The target is a DUF6879 domain-containing protein from an unclassified Streptomyces.

Target sequence: MTISRDTFGALFDGFQHEAFRLATLADYGTSDAYQAFLAGEPKPSHHNAAWRAKVQRHTAAGHRVYRVHILTRPLTPYLHYELSWGYRTNTTAGEEFFILDITEKPNPLEDVPDFWLFDESTAVSLAYGTTGSFLCAEQQPEPHTWIHHRDTALHHAEPFTDWQQRHRIRF

Starting nanobody, numbered sequentially along the chain: QVQLQESGGGLVQAGGSLRLSCAVSGISASKIAVYWYRQAPGKQRELVAIIERDGSTYYADSAKGRFTISRDNTKNTVYLQMDNLKPEDTAVYYCNAFHQKLQYWGQGTQVTVSS

This is the structural model for those sequences.
Amino acid sequence: MTISRDTFGALFDGFQHEAFRLATLADYGTSDAYQAFLAGEPKPSHHNAAWRAKVQRHTAAGHRVYRVHILTRPLTPYLHYELSWGYRTNTTAGEEFFILDITEKPNPLEDVPDFWLFDESTAVSLAYGTTGSFLCAEQQPEPHTWIHHRDTALHHAEPFTDWQQRHRIRF
Amino acid sequence: QVQLQESGGGLVQAGGSLRLSCAVSGISASKIAVYWYRQAPGKQRELVAIIERDGSTYYADSAKGRFTISRDNTKNTVYLQMDNLKPEDTAVYYCNAFHQKLQYWGQGTQVTVSS
Repeated sequence: MTISRDTFGALFDGFQHEAFRLATLADYGTSDAYQAFLAGEPKPSHHNAAWRAKVQRHTAAGHRVYRVHILTRPLTPYLHYELSWGYRTNTTAGEEFFILDITEKPNPLEDVPDFWLFDESTAVSLAYGTTGSFLCAEQQPEPHTWIHHRDTALHHAEPFTDWQQRHRIRF
Repeated sequence: QVQLQESGGGLVQAGGSLRLSCAVSGISASKIAVYWYRQAPGKQRELVAIIERDGSTYYADSAKGRFTISRDNTKNTVYLQMDNLKPEDTAVYYCNAFHQKLQYWGQGTQVTVSS
């Protein structure tokens, strides 16, 4: 069932224990921040400020916000942007990041879309267009499939900092 | 266009067996993961079993030891073999898959287990 932006946004305010994201794309399209990155501008101190404030509120309450990103090397320019400006910044708010690198192994979650899983009870899949633009959010009929997907992702993933050091990724 | 069509449902006595089929068209069944769900009247739809692209399988606790998911690539069909059926297995059974990150559902097949 497609849900409104307001309904989806309320899930990020209202979860009581954890929010998990699976990210699967190499390019989520353009934004002013991404264009600034491509232009070589320094990262602004306010990068992702609204999201970071929300994460800080949750982590201060003992809630967990974490994600696995499925990716291949060499990284796209978008992934360089996301992992450098995004992940390294958002970690300061307490968000946890994991990488499932499929460069040299099969993707255990092939064709599984991006999704959020809130409190192991509400699963929302995300649809994107061919250019990476967000199209809609779809609430799923039950959470167990998505808990299984989350567990599979975590089983094959590693912490972002460990992955970065192992592969000598420089930002 | 990917399409999924279930068949093989019906009325069966408790303790009996039934095999459901999910016919896949528009893509080789070997190139997608296929999911079986069920929904009893007034209940939330629940996962039953998964067969992955590589043939590995996952079963919900309610299905473990009684149900077997399998794939026949020559018939482009995924099966759910259900043994030792119980009245609580009565539901509409659906197959589901993702392809290119789009979700597809079959129309469902009714399974009724009488005591």

Every structure here, and every rise, fall or standstill in binding, is estimated by computation rather than measured.

What happens with arginine in place of His99, a residue in the binder's CDR3 loop that only grazes the target's Asp111?

Prediction: Computed binding goes up. Arg99 forms a salt bridge with Asp111, which lies in a target loop. Arginine is longer than histidine and reliably positive, so it probably turns a marginal contact into a useful charge pair. This mutant becomes the parent, the design on which further replacements are made.

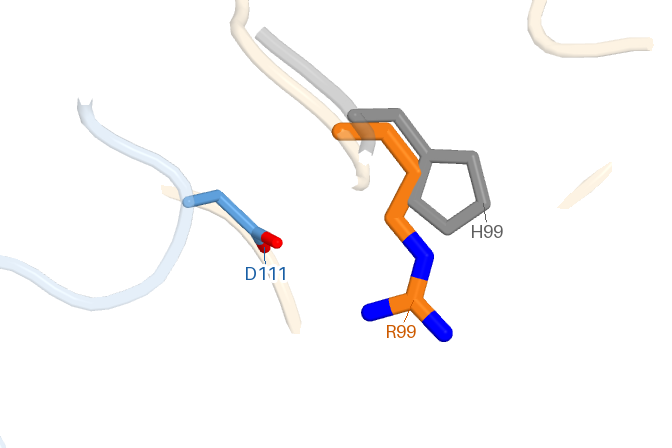
Arginine in place of His99 beside Asp111, with the old side chain gray, the new one orange and target residues blue. In every panel, a dashed line is a polar contact in that particular model; the discussion ignores those that don't recur across predictions.

The binder's Glu52, in CDR2, hydrogen-bonds to His148 on a target helix. How does tyrosine fare in its place?

Prediction: Computed binding goes down, and the parent stays. The mutant cannot be placed on the target with confidence, so its contacts are unknown. Tyrosine can also form hydrogen bonds, but its bulky, neutral ring may be a poor stand-in for a flexible acidic side chain.

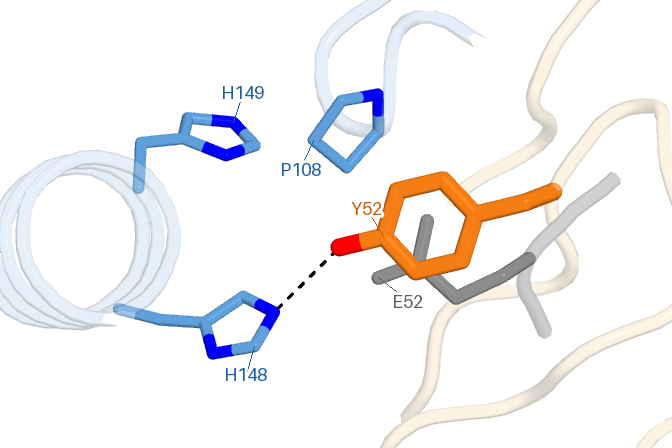
Tyrosine in place of Glu52, with the target's Pro108, His148 and His149.

In CDR3, Phe98 packs against the target's Asp111, Pro113 and Trp146. What does aspartate in place of Phe98 do?

Prediction: Computed binding goes down sharply, with no dependable model of the complex. The likely cost is twofold: a broad ring no longer covers the proline and tryptophan, and a negative charge arrives near Asp111. The parent keeps Phe98.

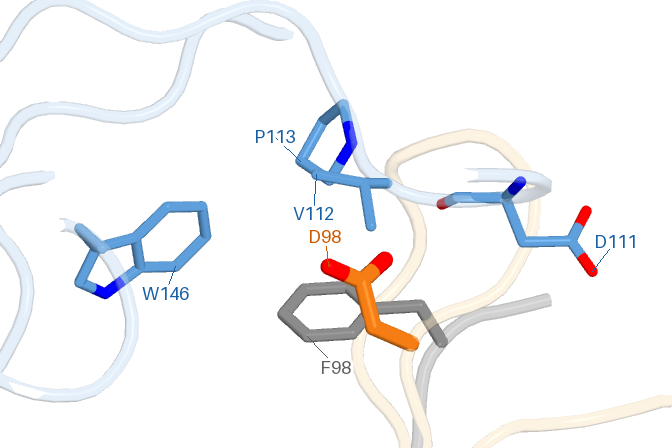
Aspartate in place of Phe98, laid onto the parent's pose, with the target's Asp111, Val112, Pro113 and Trp146.

Lys101, also in CDR3, hydrogen-bonds to the target's Thr24, lies against Asp111 and Pro113, and shares a backbone-to-backbone hydrogen bond with Asp111. What follows from tyrosine in place of Lys101?

Prediction: Down goes computed binding, by a wide margin, and the lysine is retained. The mutant's pose is uncertain. A slender, positive side chain may be able to run along this acidic loop and reach Thr24 where a rigid ring cannot.

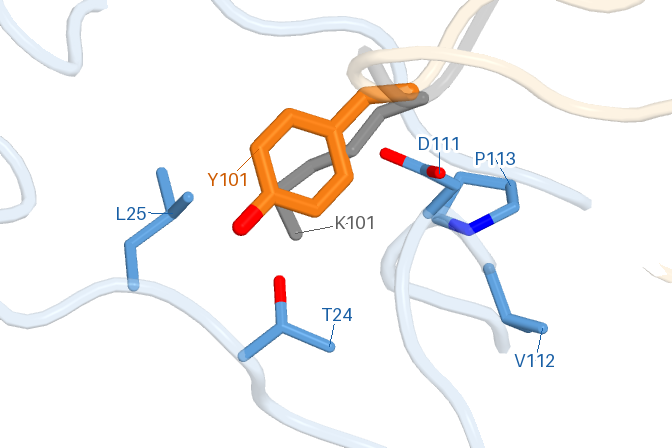
Tyrosine in place of Lys101, with the target's Thr24, Leu25, Asp111, Val112 and Pro113.

Its CDR3 neighbour Leu102 has no lasting contact with the target. What is the effect of isoleucine in place of Leu102?

Prediction: Computed binding goes up, making this mutant the new parent. Ile102 has no lasting contact either, so the contacts do not explain the gain. Isoleucine branches closer to the backbone and might steady the shape of CDR3, but that is conjecture.

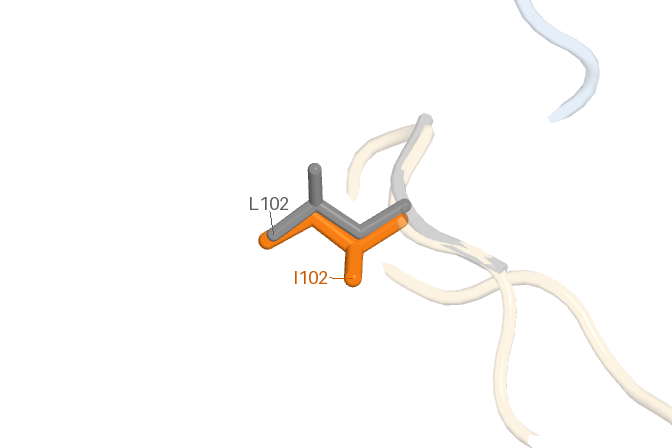
Isoleucine in place of Leu102, with no target residue near enough to be drawn.

What about leucine in place of the binder's Phe98, the ring that rests on the target's Asp111, Pro113 and Trp146?

Prediction: For this mutant, computed binding goes down, so phenylalanine stays. Leu98 still meets Asp111 and Pro113 and picks up Val112, but loses Trp146. Elsewhere, the binder's Gln44 gains packing on the target's Glu142, while the hydrogen bond from binder Tyr35 to target His149 and the Arg99 salt bridge disappear. A smaller, nonaromatic side chain seems to fill this site less well and let the interface shift.

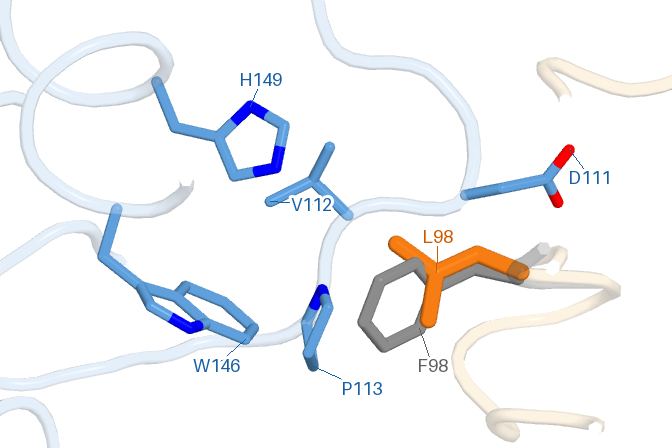
Leucine in place of Phe98, with the target's Asp111, Val112, Pro113, Trp146 and His149.

Over in CDR1, Lys31 makes only glancing contact with the target's Asp111. How does arginine in place of Lys31 compare?

Prediction: Computed binding holds about level, and the parent is unchanged. Arg31 hardly reaches Asp111 either. Exchanging one positive side chain for another probably matters little so far out on the rim of the interface.

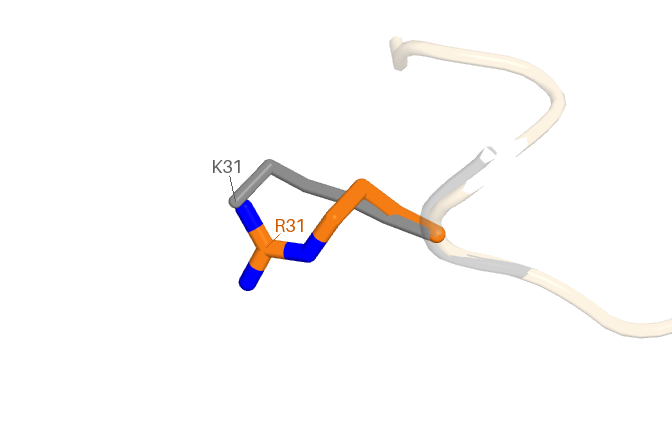
Arginine in place of Lys31, with no target residue near enough to be drawn.

The CDR2 residue Tyr58 packs against the target's His148. Where does serine in place of Tyr58 take the design?

Prediction: Computed binding goes down steeply, and the replacement is discarded. No reliable pose emerges. Serine keeps a hydroxyl but has neither the ring nor the reach of tyrosine, which suggests that the broad surface against His148 is what counts.

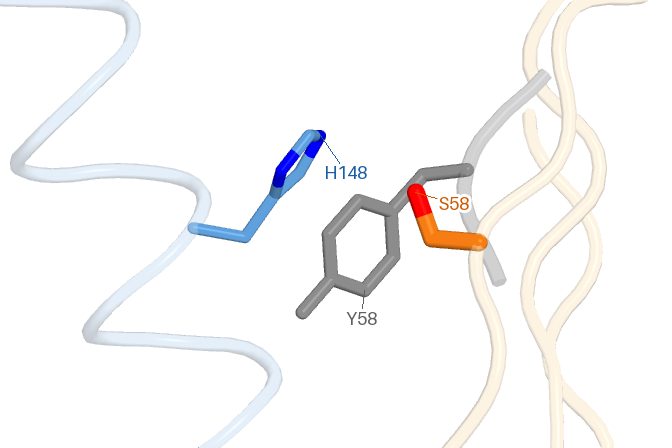
Serine in place of Tyr58, with the target's His148.

What happens with aspartate in place of Glu52, the CDR2 residue that hydrogen-bonds to the same target histidine?

Prediction: The parent keeps its glutamate, because computed binding goes down. Asp52 only brushes His148, and the hydrogen bond is gone. The charge is the same but the side chain is one carbon shorter. Taken with the tyrosine mutant, this suggests a need for an acceptor of suitable length and shape.

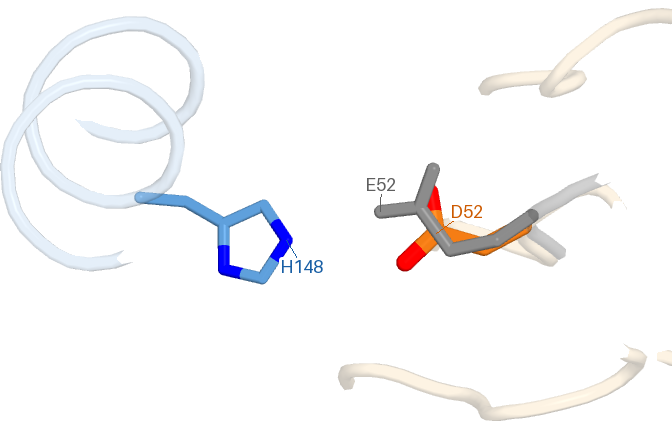
Aspartate in place of Glu52, with the target's His148.

Arg99 in CDR3 holds a salt bridge to the target's Asp111. What does threonine in place of Arg99 bring?

Prediction: Computed binding goes down, and arginine remains. Short, uncharged Thr99 makes only faint contact with Asp111, much as the original histidine did. Both comparisons point to the salt bridge as the source of arginine's advantage.

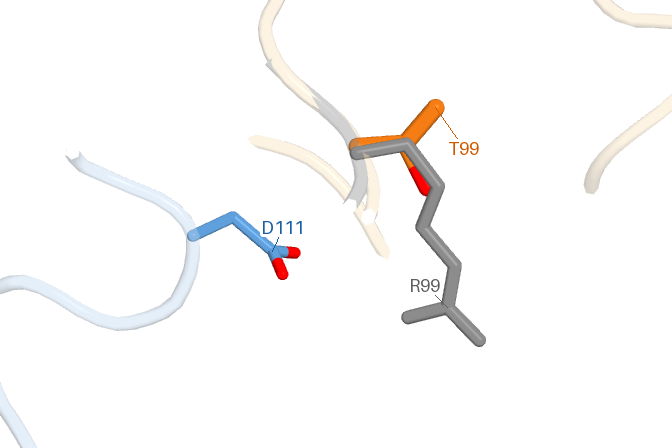
Threonine in place of Arg99, with the target's Asp111.

Further along CDR3, Gln103 hydrogen-bonds to Gln140 in a target loop. How does asparagine in place of Gln103 fare?

Prediction: Computed binding goes down a long way, and the parent stands. Asparagine has the same amide on a shorter stem, so it may fall short of Gln140 or disturb the binder's loop. With no trustworthy pose for the mutant, the size of the drop remains unexplained.

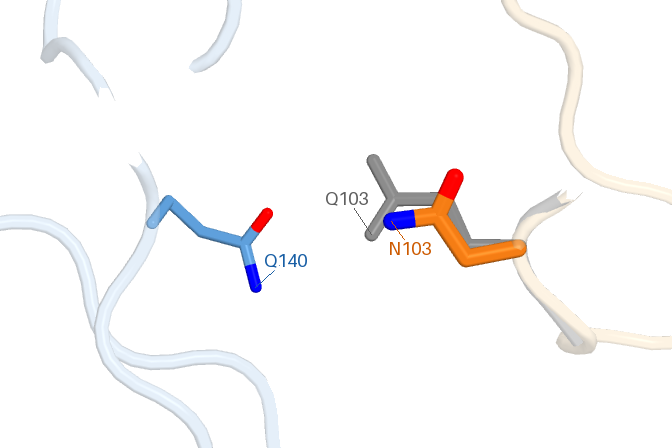
Asparagine in place of Gln103, with the target's Gln140.

What is the result of tryptophan in place of the binder's Phe98, which packs on the target's Asp111, Pro113 and Trp146?

Prediction: Computed binding goes up greatly, and this mutant takes over as the parent. Trp98 touches the same residues, and its larger ring system probably covers them more fully, consistent with the losses for leucine and aspartate. The gain comes even though Lys101 stops packing on Asp111 and Gln103 loses its hydrogen bond to Gln140. That bond is therefore dispensable here, and its loss alone may not account for the asparagine result.

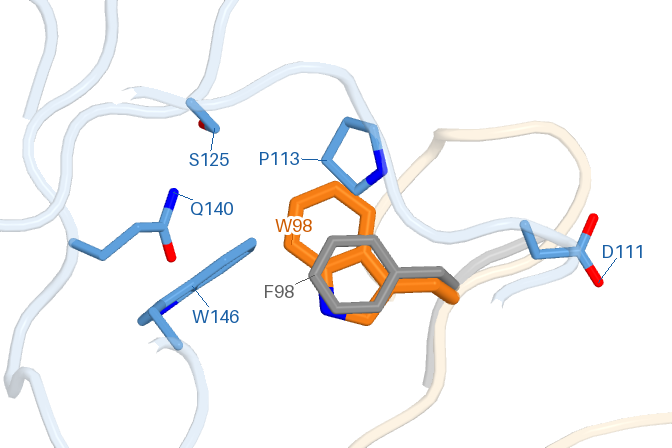
Tryptophan in place of Phe98, with the target's Asp111, Pro113, Ser125, Gln140 and Trp146.

With Trp98 now lying against the target's Asp111, Pro113 and Trp146, what does histidine in place of Trp98 do?

Prediction: By a large step, computed binding goes down, and tryptophan is kept. The model gives no convincing placement for this mutant. Histidine is aromatic but smaller and more polar, so a ring alone appears insufficient without ample nonpolar surface.

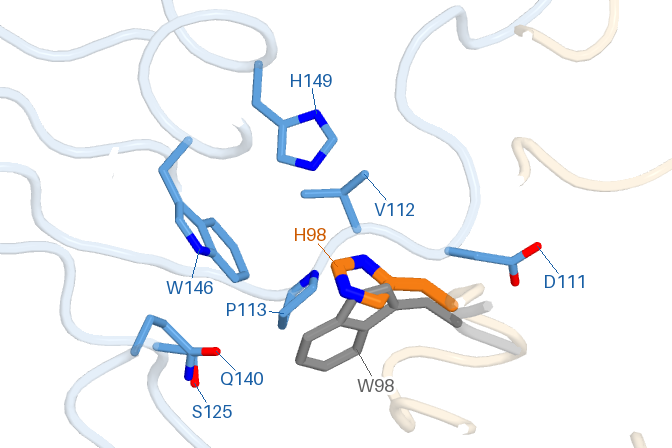
Histidine in place of Trp98, with the target's Asp111, Val112, Pro113, Ser125, Gln140, Trp146 and His149.

Arg53 in CDR2 packs on the target's Glu110, forms a salt bridge with it, and hydrogen-bonds to the backbone of Asn107. What follows from asparagine in place of Arg53?

Prediction: Computed binding goes down, leaving the parent as it is. Asn53 scarcely meets Glu110 and has no bond to Asn107, and the binder's Lys101 also loses a hydrogen bond to the backbone of the target's Val112. As at position 99, length and positive charge seem to suit this acidic loop.

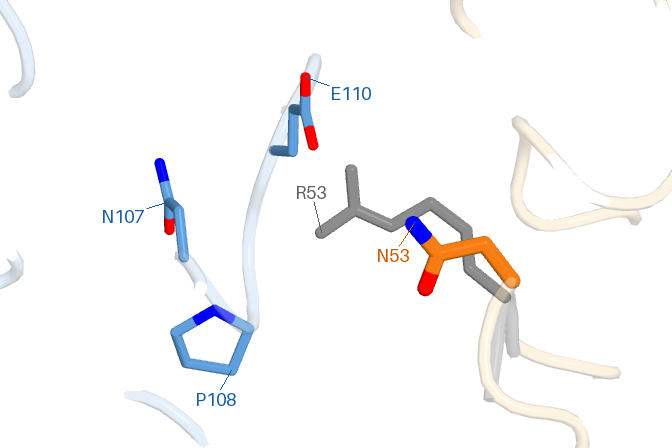
Asparagine in place of Arg53, with the target's Asn107, Pro108 and Glu110.

And what of serine in place of Trp98, the CDR3 residue covering the target's Asp111, Pro113 and Trp146?

Prediction: Computed binding goes down heavily, and the parent keeps Trp98. The arrangement of the complex becomes uncertain. A tiny polar side chain would presumably leave this patch uncovered, in keeping with the other results at this position.

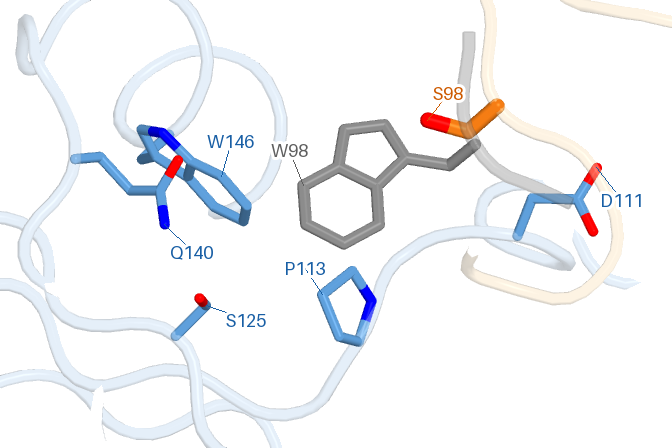
Serine in place of Trp98, with the target's Asp111, Pro113, Ser125, Gln140 and Trp146.

The best design overall carries tryptophan in place of Phe98, arginine in place of His99 and isoleucine in place of Leu102. Its computed binding is far above that of the starting nanobody, and its interface is modelled with confidence.

Final sequence: QVQLQESGGGLVQAGGSLRLSCAVSGISASKIAVYWYRQAPGKQRELVAIIERDGSTYYADSAKGRFTISRDNTKNTVYLQMDNLKPEDTAVYYCNAWRQKIQYWGQGTQVTVSS

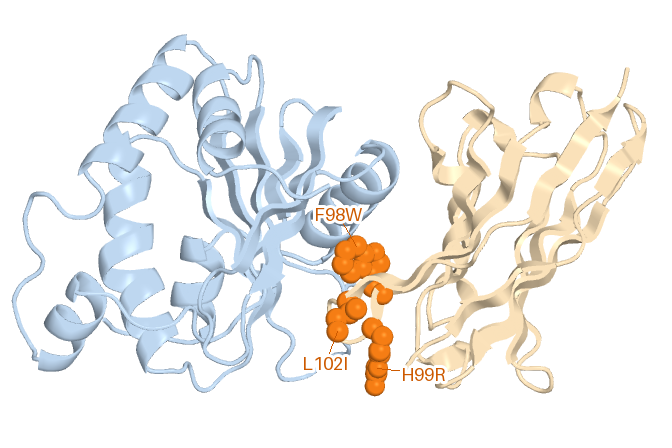
The whole final complex, with the target pale blue, the binder pale orange and the side chains that differ from the start as orange spheres.

What, then, does this target want from a binder? The predictions favor a large, mostly nonpolar aromatic side chain at binder position 98, against the target's Pro113 and Trp146, with tryptophan the best of those tried. Along the acidic loop they favor long, positive side chains: binder Arg53 for Glu110, Arg99 for Asp111, and Lys101, which lies on Pro113 and reaches Thr24. At the target's His148 they favor the ring of Tyr58 and the full reach of Glu52. Glutamine is preferred to asparagine at binder position 103, and isoleucine to leucine at 102, for reasons the contacts leave open, while lysine and arginine serve about equally at 31.

The binder's Tyr35, Tyr37, Gln44, Leu47 and Ile50 meet the target between Pro141 and His149, and Gln100 makes a backbone hydrogen bond with Asp111, but no replacement tests these positions. The predictions argue against smaller or charged residues at 98, tyrosine at 52 or 101, and shortening the side chains that reach the target's Glu110, Asp111 and His148.